How does a small protein grip a surface that is part grease and part charge? Our target, an NFACT RNA-binding domain-containing protein from Opisthokonta, poses that problem. Its aromatic and aliphatic side chains offer something to bury, but they lie among histidines, acids and lysine-bearing loops that need either water or a polar partner.

Here is the target: MYTAYDPPVTIYMGRDKVENEDLIKYAWPQDVWFHVDKLSSAHVYLRLPECIASWESIPEPLLIDCAQLVKANSIEGNKKDNLTIIYTPGSNLKVKRIYVPKRENPIVNRLNKTKVEREVDHEAERIERIKKENVVKRAAAAQKKKADAELAKAREAEKVARSYDSLFSHDDYEDDGQKKSIRELEDDFM

And here is our starting minibinder, 66 residues long: MSEAEREAALAAMVELRLILMRALDAGSEDDSFTVTATIDGVEREYTIDQLIPAMEQFYDDFEARQ

Modelled complex:
């Protein structure tokens, strides 16, 4: 586990093939996976904080940190210049690319100073996260259902009110409050 | 889209990510390498450069149906 950026964000790197598959299989929607394009590669996962609204809005310094970490920890990729790194979020199947001309040791060394080895049961963490999200989701759905019902009720009342107004003021013009309001907005500005 | 259709699509997206990851790890700059993937119930062989657009289209179709 690595930390980068300010405010700090968590960057994970899989230890081996087994953990790499677990990280994909049990990925969070806000996890963004980084891998060398068309080479065996280290697997780096950026867990987006709430302050980064979209994987398409990841600050470039953070993208560079993740890409450098991928390159530096890839057997073949570390030996090559001019690498393309792909990245894709857990929330969709869209892919973006970042180009890494060469290894940047100041970046790699800074990231390595933040490294903490941690044993993680990724399946258990995902199950617990989903349980928490389902509680929030059910509460939000209930609130939305209530809000939609109130909106539908308000729309029906407006529809009825418009129908009633049509029946009684059906034709034509009088200098009345509705016309006055429209004219007041126009006149007062100029 | 039904809840069952949504859940199946989400599971398919996880499987496609695993296939992409394995393809990238096994692949090379030589585009003769292919993997087998099932998208919308249709099994095909893909190069990596074919797989990525197909996965993106699958997601775009899913997003449009939500």
């Amino acid at each position: 586990m690595y930390t980068a950026y300010d405010p700090p964000v968590t960057i994970y790197m899989g230890r081996d093939k087994v953990e790499n598959e677990d990280l994909i299989k049990y990925a969070w929607p806000q996890d963004v996976w980084f891998h060398v394009d068309k080479l065996s590669s280290a697997h780096v996962y950026l867990r987006l904080p709430e302050c980064i609204a979209s994987w398409e809005s990841i600050p470039e310094p953070l993208l560079i940190d993740c890409a450098q970490l991928v390159k530096a920890n890839s057997i073949e990729g570390n030996k090559k210049d001019n690498l393309t790194i792909i990245y894709t979020p857990g929330s969709n199947l869209k892919v973006k690319r970042i180009y890494v001309p060469k290894r940047e040791n100041p970046i790699v060394n800074r990231l390595n100073k933040t490294k903490v080895e941690r044993e993680v049961d990724h399946e258990a963490e995902r199950i617990e996260r989903i349980k928490k999200e389902n509680v929030v989701k059910r509460a939000a759905a209930a609130q939305k259902k209530k809000a939609d019902a109130e909106l539908a009720k308000a729309r029906e009342a407006e529809k009825v009110a418009r129908s009633y107004d049509s029946l009684f003021s059906h034709d034509d013009y009088e200098d009345d409050g509705q016309k006055k309001s429209i004219r007041e907005l126009e006149d007062d500005f100029m | 889209m039904s809840e069952a259709e949504r859940e199946a699509a989400l599971a398919a997206m996880v499987e496609l990510r695993l296939i992409l990851m394995r393809a990238l790890d096994a692949g090379s700059e030589d585009d003769s390498f292919t993997v087998t993937a099932t998208i919308d119930g249709v099994e095909r062989e893909y190069t990596i450069d074919q797989l990525i657009p197909a996965m993106e289209q699958f997601y775009d179709d899913f997003e449009a149906r939500q």

Every structure and binding outcome you will meet is a computational estimate, and none has been measured. Each round makes replacements in the best binder so far, which we call the reference.

## Round 1: Position 20

We begin with Leu20→Thr in the binder's first helix, where leucine rests against the target's Trp33. All told, the variant is predicted to bind much more weakly. Threonine finds no lasting partner, and the binder also loses Asp25's hydrogen bond to target His35 and Ile52's contact with target Val95. A short, polar, β-branched residue probably supports this helix and its neighbours poorly.

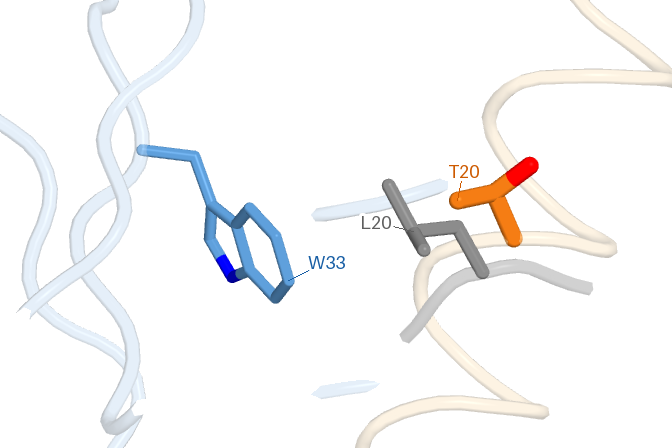
Leu20→Thr beside target Trp33, with the old side chain gray, the new one orange and target residues blue. In every panel, a dashed line is a polar contact in that particular model; only those that persist from model to model count as bonds in the text.

## Round 2: Position 50

Gln50→Glu changes a second-helix residue that has no regular contact with the target. It renders the binder neither more nor less potent in the prediction. Glutamate stays clear of the target too, so its charge presumably matters little, although binder Leu18 now reaches target Lys25.

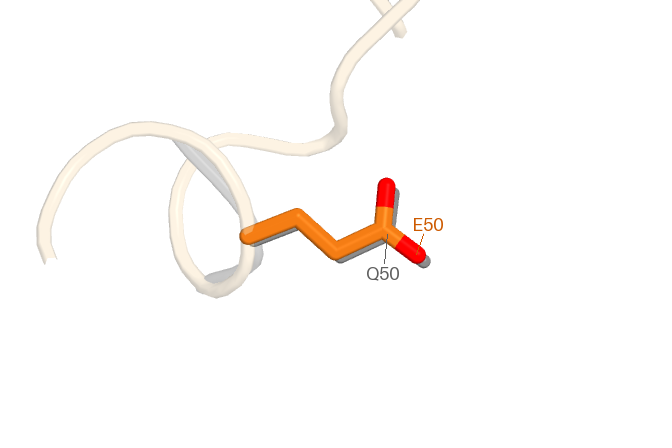
Gln50→Glu, with no target residue near enough to draw.

## Round 3: Positions 25 and 48

Now take Asp25→Arg with Ile48→Trp. The aspartate hydrogen-bonds to the target's His35 and His43, and the isoleucine leans on its Lys38. When you put both into the binder, predicted affinity falls sharply.

Arginine trades the histidines for a salt bridge to target Glu21, and presses against the like-charged target Lys17. Tryptophan keeps Lys38 and hydrogen-bonds to target Asp37, while binder Glu29 loses its salt bridge to target Lys80. The charge reversal is a plausible culprit, but we cannot separate the two replacements.

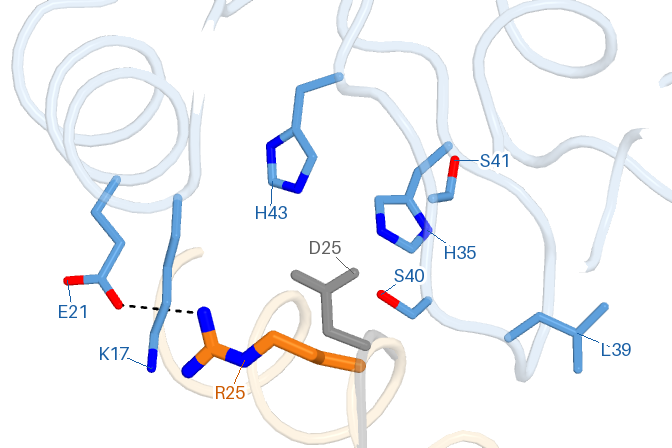
Asp25→Arg among target Lys17, Glu21, His35 and His43.

## Round 4: Position 56

Next comes Glu56→Phe. This second-helix glutamate lies against the target's Lys94 and hydrogen-bonds to the backbone of its Val95. Modelled with the target, the variant is seemingly a far weaker binder. It has no trustworthy placement, so we cannot read new contacts. Phenylalanine cannot make that hydrogen bond, and may leave the target's backbone without a partner.

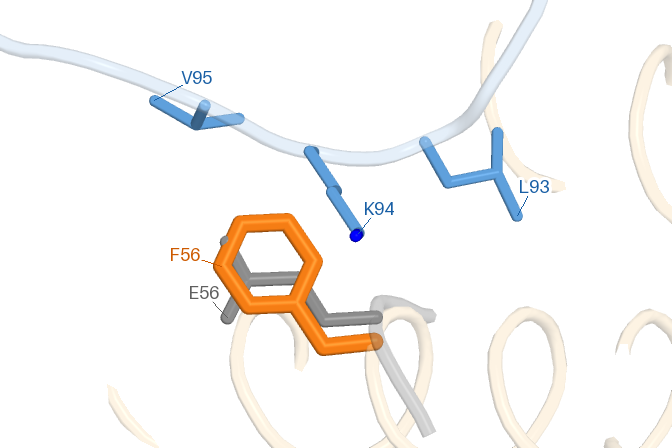
Glu56→Phe near target Leu93, Lys94 and Val95.

## Round 5: Position 19

Ile19→Thr alters a first-helix residue that makes no sustained contact with the target. It appears to improve predicted binding, and the variant becomes our reference. Threonine does not engage the target either, and the salt bridge from binder Glu29 to target Lys80 actually disappears. The contacts do not explain this gain.

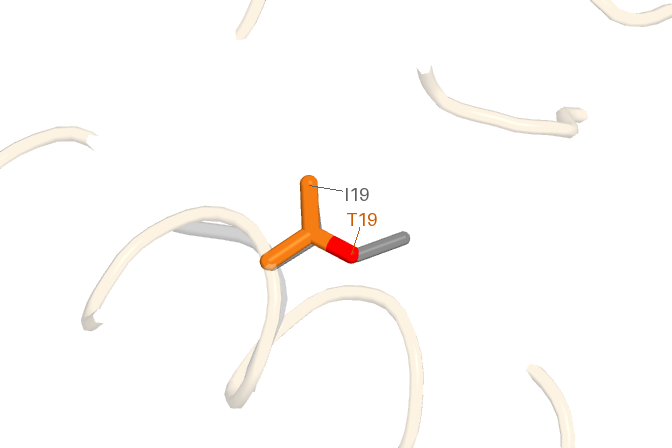
Ile19→Thr, with no target residue within drawing range.

## Round 6: Position 15

With Thr19 in place, we try Glu15→Asp, at another first-helix position outside the contact surface. All told, the variant is expected to bind no differently. Aspartate also stays off the target, so shortening this acid probably disturbs little.

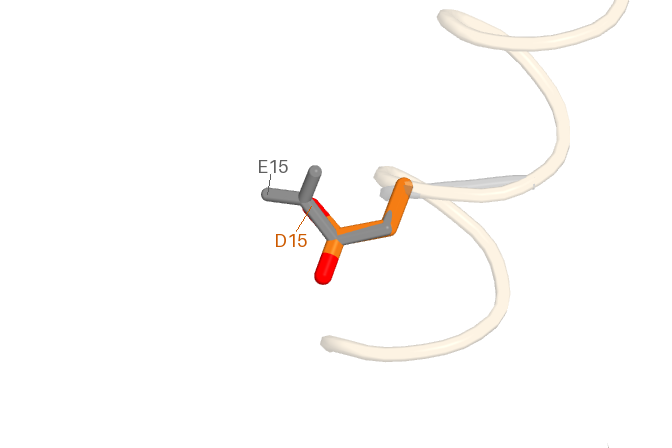
Glu15→Asp, with no target residue close enough to show.

## Round 7: Position 28

Ser28→Ala takes us into the loop after the first helix, where the serine's backbone hydrogen-bonds to the backbone of target Lys38. The replacement renders the binder far less potent in the prediction. No reliable arrangement of the complex emerges. Alanine has the same backbone groups, so the contact alone cannot explain this; perhaps the loop's preferred shape changes.

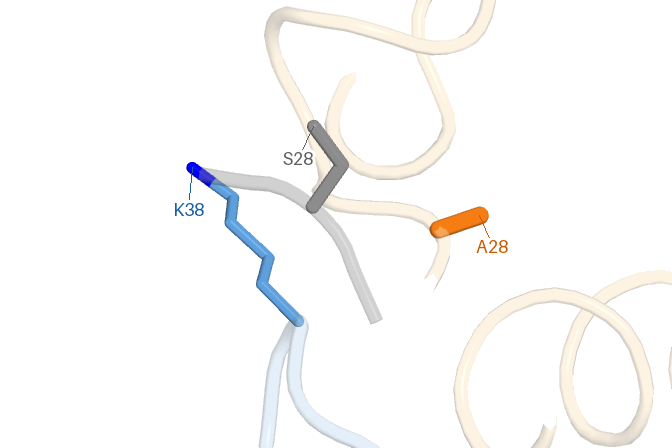
Ser28→Ala near target Lys38, with the variant overlaid on the earlier design's pose.

## Round 8: Position 11

Ala11→Glu adds a charge early in the first helix, where alanine has no dependable target contact. When you put it into the binder, computed affinity holds. The glutamate acquires no partner, and is presumably accommodated by water.

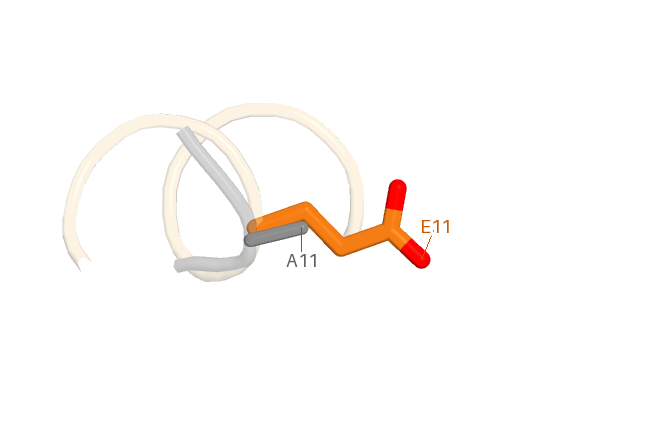
Ala11→Glu, with no target residue near enough to appear.

## Round 9: Positions 52 and 55

Consider Ile52→Gly together with Met55→Asp. These second-helix residues cover the target's Val95 and Leu93, respectively. The modelled variant is seemingly a much weaker binder, and its position on the target is uncertain. Glycine removes a side chain and tends to loosen helices, while aspartate brings charge to a greasy contact. Either could account for the loss.

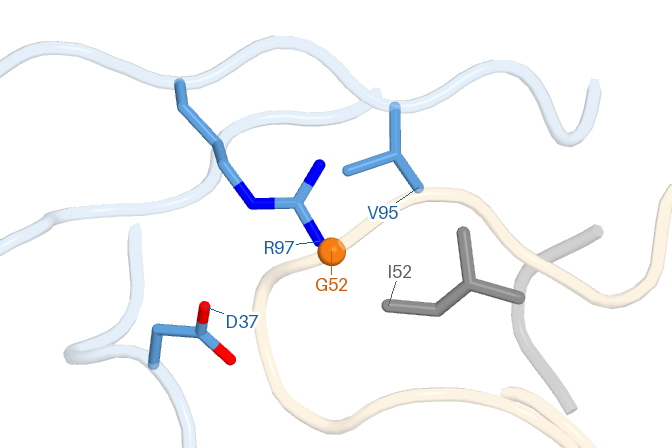
Ile52→Gly near target Asp37, Val95 and Arg97, with the variant superimposed on the earlier design's pose.

## Round 10: Position 59

Further along that helix is Tyr59→Arg, where the ring lies against the target's Asn92 and Leu93. The replacement appears to impair predicted binding severely.

Yet arginine touches those same residues. Binder Arg17 even regains a hydrogen bond to the backbone of target Pro89, and binder Glu29 its salt bridge to target Lys80. So the contacts alone do not explain the loss. My inference is that a flexible cation covers this patch less well than a ring, particularly with target Lys94 nearby.

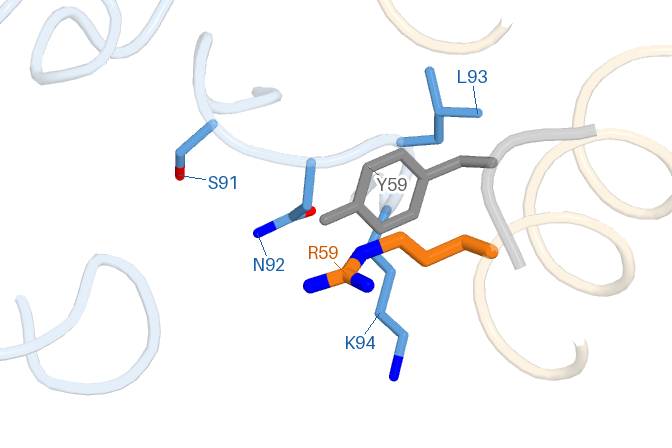
Tyr59→Arg beside target Ser91, Asn92, Leu93 and Lys94.

## Round 11: Positions 29 and 52

Here we combine Glu29→Asp and Ile52→Asn. The loop glutamate rests on target Lys38, and the isoleucine on target Val95. All told, the variant is predicted to bind far more weakly, with no convincing docked structure. As in round 9, Val95 loses its nonpolar partner, which suggests a common cause. But each time another residue changes too, and the shorter acid may contribute here.

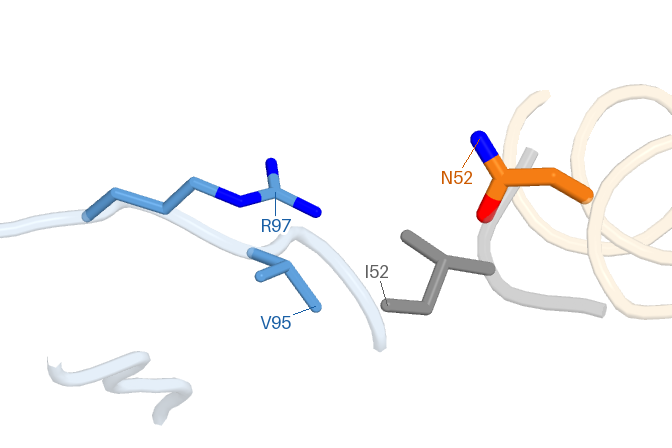
Ile52→Asn near target Val95 and Arg97, with the variant placed on the earlier design's pose.

## Round 12: Positions 28 and 62

Ser28→Ala returns, accompanied by Phe62→Tyr. The serine pairs backbone to backbone with target Lys38, while the second-helix phenylalanine has no regular target contact. The pair renders the binder much less potent in the prediction, and again the complex cannot be placed reliably. Ser28→Ala does this by itself, so we learn only that tyrosine offers no rescue.

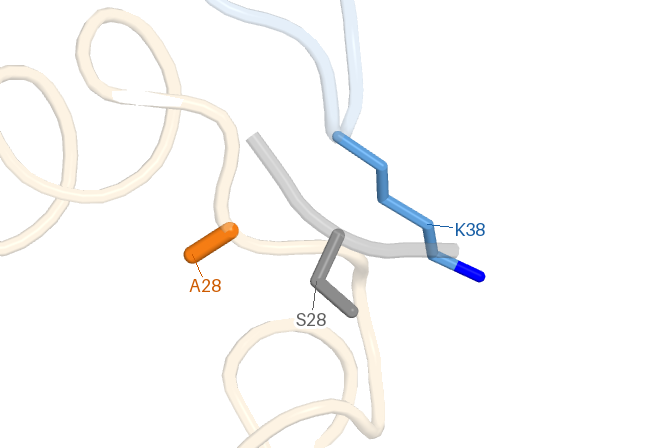
Ser28→Ala beside target Lys38, with the variant aligned to the earlier design's pose.

## Round 13: Positions 27 and 28

Now we make Gly27→Ala with Ser28→Lys. The glycine, at the end of the first helix, only grazes the target's Lys38, Leu39 and Ser40, and the serine has its backbone bond to Lys38. When you put both into the binder, predicted affinity rises. This is our new reference.

Ala27 settles against Lys38, and Lys28 preserves the backbone bond. New backbone hydrogen bonds join binder Leu24 to target Leu39 and binder Glu29 to target Lys38. Glu29 also touches Leu39, while binder Leu20 slips away from target Trp33.

Alanine may firm up the helix end and align the two backbones, though neither replacement can take sole credit. Notice that position 28 does not strictly need a hydroxyl, and that Leu20's value probably goes beyond touching Trp33.

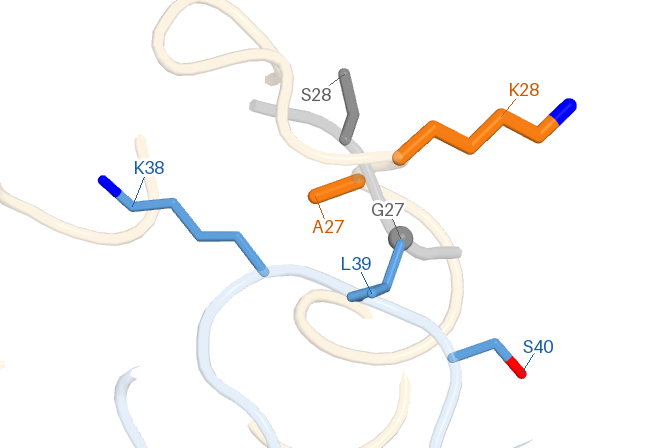
Gly27→Ala and Ser28→Lys alongside target Lys38, Leu39 and Ser40.

## Round 14: Position 60

Carrying Thr19, Ala27 and Lys28 forward, we try Asp60→Glu. This second-helix aspartate forms a salt bridge with target Lys94. In the modelled complex, the variant is seemingly no different as a binder. Glutamate merely brushes Lys94, while binder Tyr59 moves against it. The salt bridge may be worth little, or the ring may compensate.

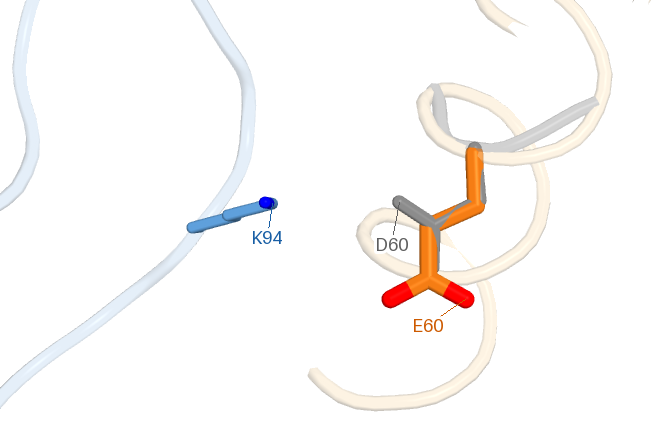
Asp60→Glu next to target Lys94.

## Round 15: Position 53

Pro53→Ala replaces a second-helix proline that has no persistent target contact. It appears to have no effect on predicted binding. Alanine stays off the target, though binder Leu20 returns to target Trp33 and binder Asp49 gains a salt bridge to target Arg97. Alanine usually suits helices better, but any relaxation here brings no evident benefit.

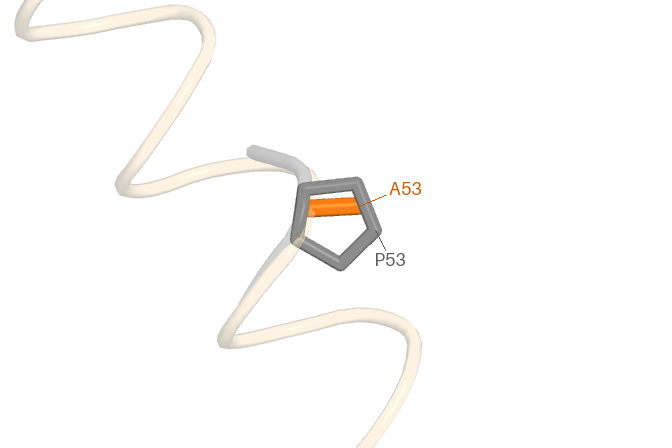
Pro53→Ala, with no target residue close enough to draw.

## Round 16: Positions 21 and 25

Take Met21→Trp with Asp25→Glu. The methionine nestles against the target's Glu21, Trp33 and His43, and the aspartate hydrogen-bonds to its His35. All told, the variant is expected to bind about as well as the reference.

Tryptophan keeps those neighbours, extends to target Asn20 and Ile24, and hydrogen-bonds to His43. Glutamate leaves His35 for target Ser40. Binder Asp49 pairs with target Arg97, but binder Arg22 loses target Glu21 and binder Leu24 loses Trp33. Gains and losses may cancel, and the His35 bond looks dispensable in this setting.

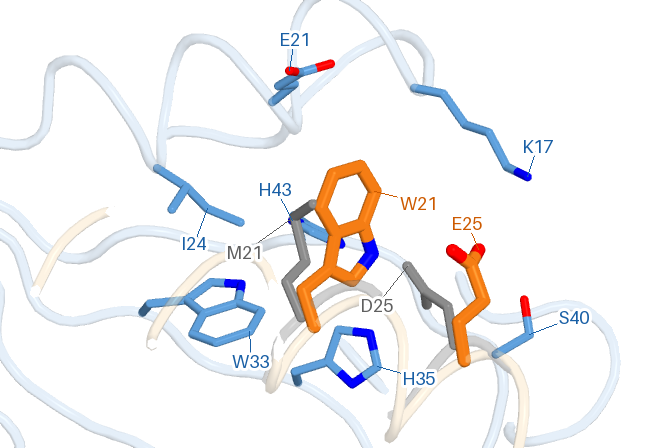
Met21→Trp and Asp25→Glu among target Glu21, Ile24, Trp33, His35, Ser40 and His43.

## Round 17: Positions 20 and 22

We turn to Leu20→Lys with Arg22→Lys. The leucine only skims the target's Trp33 and Ile86, and the arginine forms a salt bridge with its Glu21. Together they render the binder far less potent in the prediction.

Lys20 reaches target Thr88 and Leu93, hydrogen-bonding to Thr88 and to the backbone of target Pro89 and Asn92. Lys22 has no partner, and binder Arg17 loses its bond to Asn92. Other first-helix contacts shift too, suggesting the helix is reseated. As in round 1, a polar residue at position 20 is suspect, though Lys22 may share the blame.

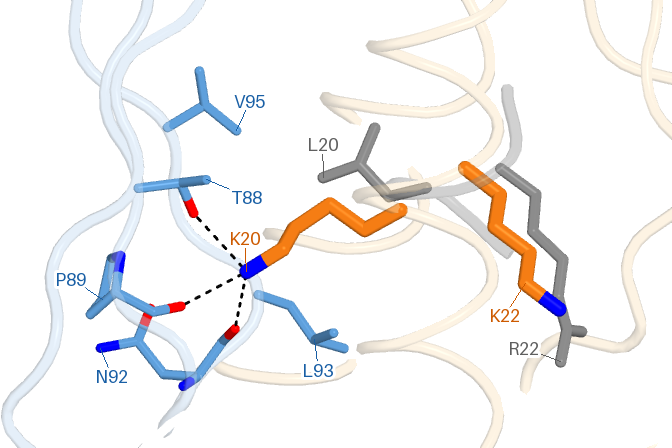
Leu20→Lys and Arg22→Lys near target Thr88, Pro89, Asn92, Leu93 and Val95, with the old binder laid onto the new pose.

## What this target wants

The best design is the reference from round 13, carrying Ile19→Thr, Gly27→Ala and Ser28→Lys. It is predicted to bind much more strongly than the start, with a confidently modelled interface.

Its sequence is: MSEAEREAALAAMVELRLTLMRALDAAKEDDSFTVTATIDGVEREYTIDQLIPAMEQFYDDFEARQ

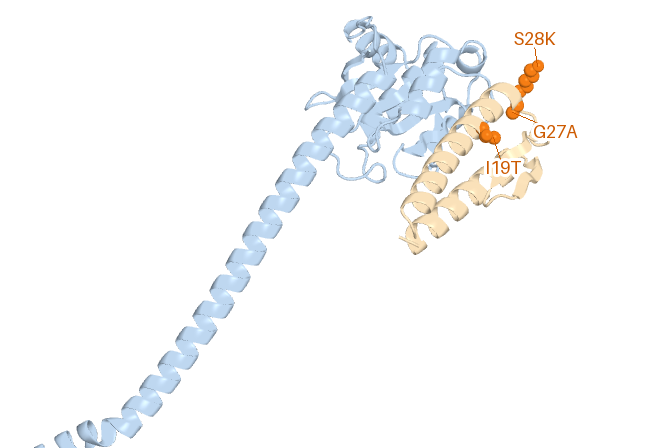
The final complex, with the target pale blue, the binder pale orange and side chains that differ from the start as orange spheres.

On the binder's first helix, the predictions favor nonpolar side chains at 21 and 24 over the target's Trp33, supported by leucine at 20, with an acid at 25 near the target's histidines. Binder Arg17 bonds to the target backbone at Gly90 and Asn92, and binder Arg22 pairs with target Glu21, though neither is tested alone.

In the binder's loop, they favor Ala27 with Lys28, holding the backbone against the target's Lys38 and Leu39, with acids nearby to meet its lysines. On the second helix, they favor nonpolar Ile52 and Met55 over target Val95 and Leu93, a hydrogen-bond acceptor such as glutamate at 56, and an aromatic ring at 59.

They argue against polar residues at binder position 20, alanine at 28 beside Gly27, phenylalanine at 56 and arginine at 59. Less certainly, because those replacements come in pairs, avoid a positive charge at 25 and the loss of nonpolar bulk at 52 and 55. Positions 11, 15, 50, 53 and 60 tolerate the changes tried, and Thr19 is favored without touching the target. Above all, extra contacts do not guarantee better predicted binding, so look at what each replacement displaces.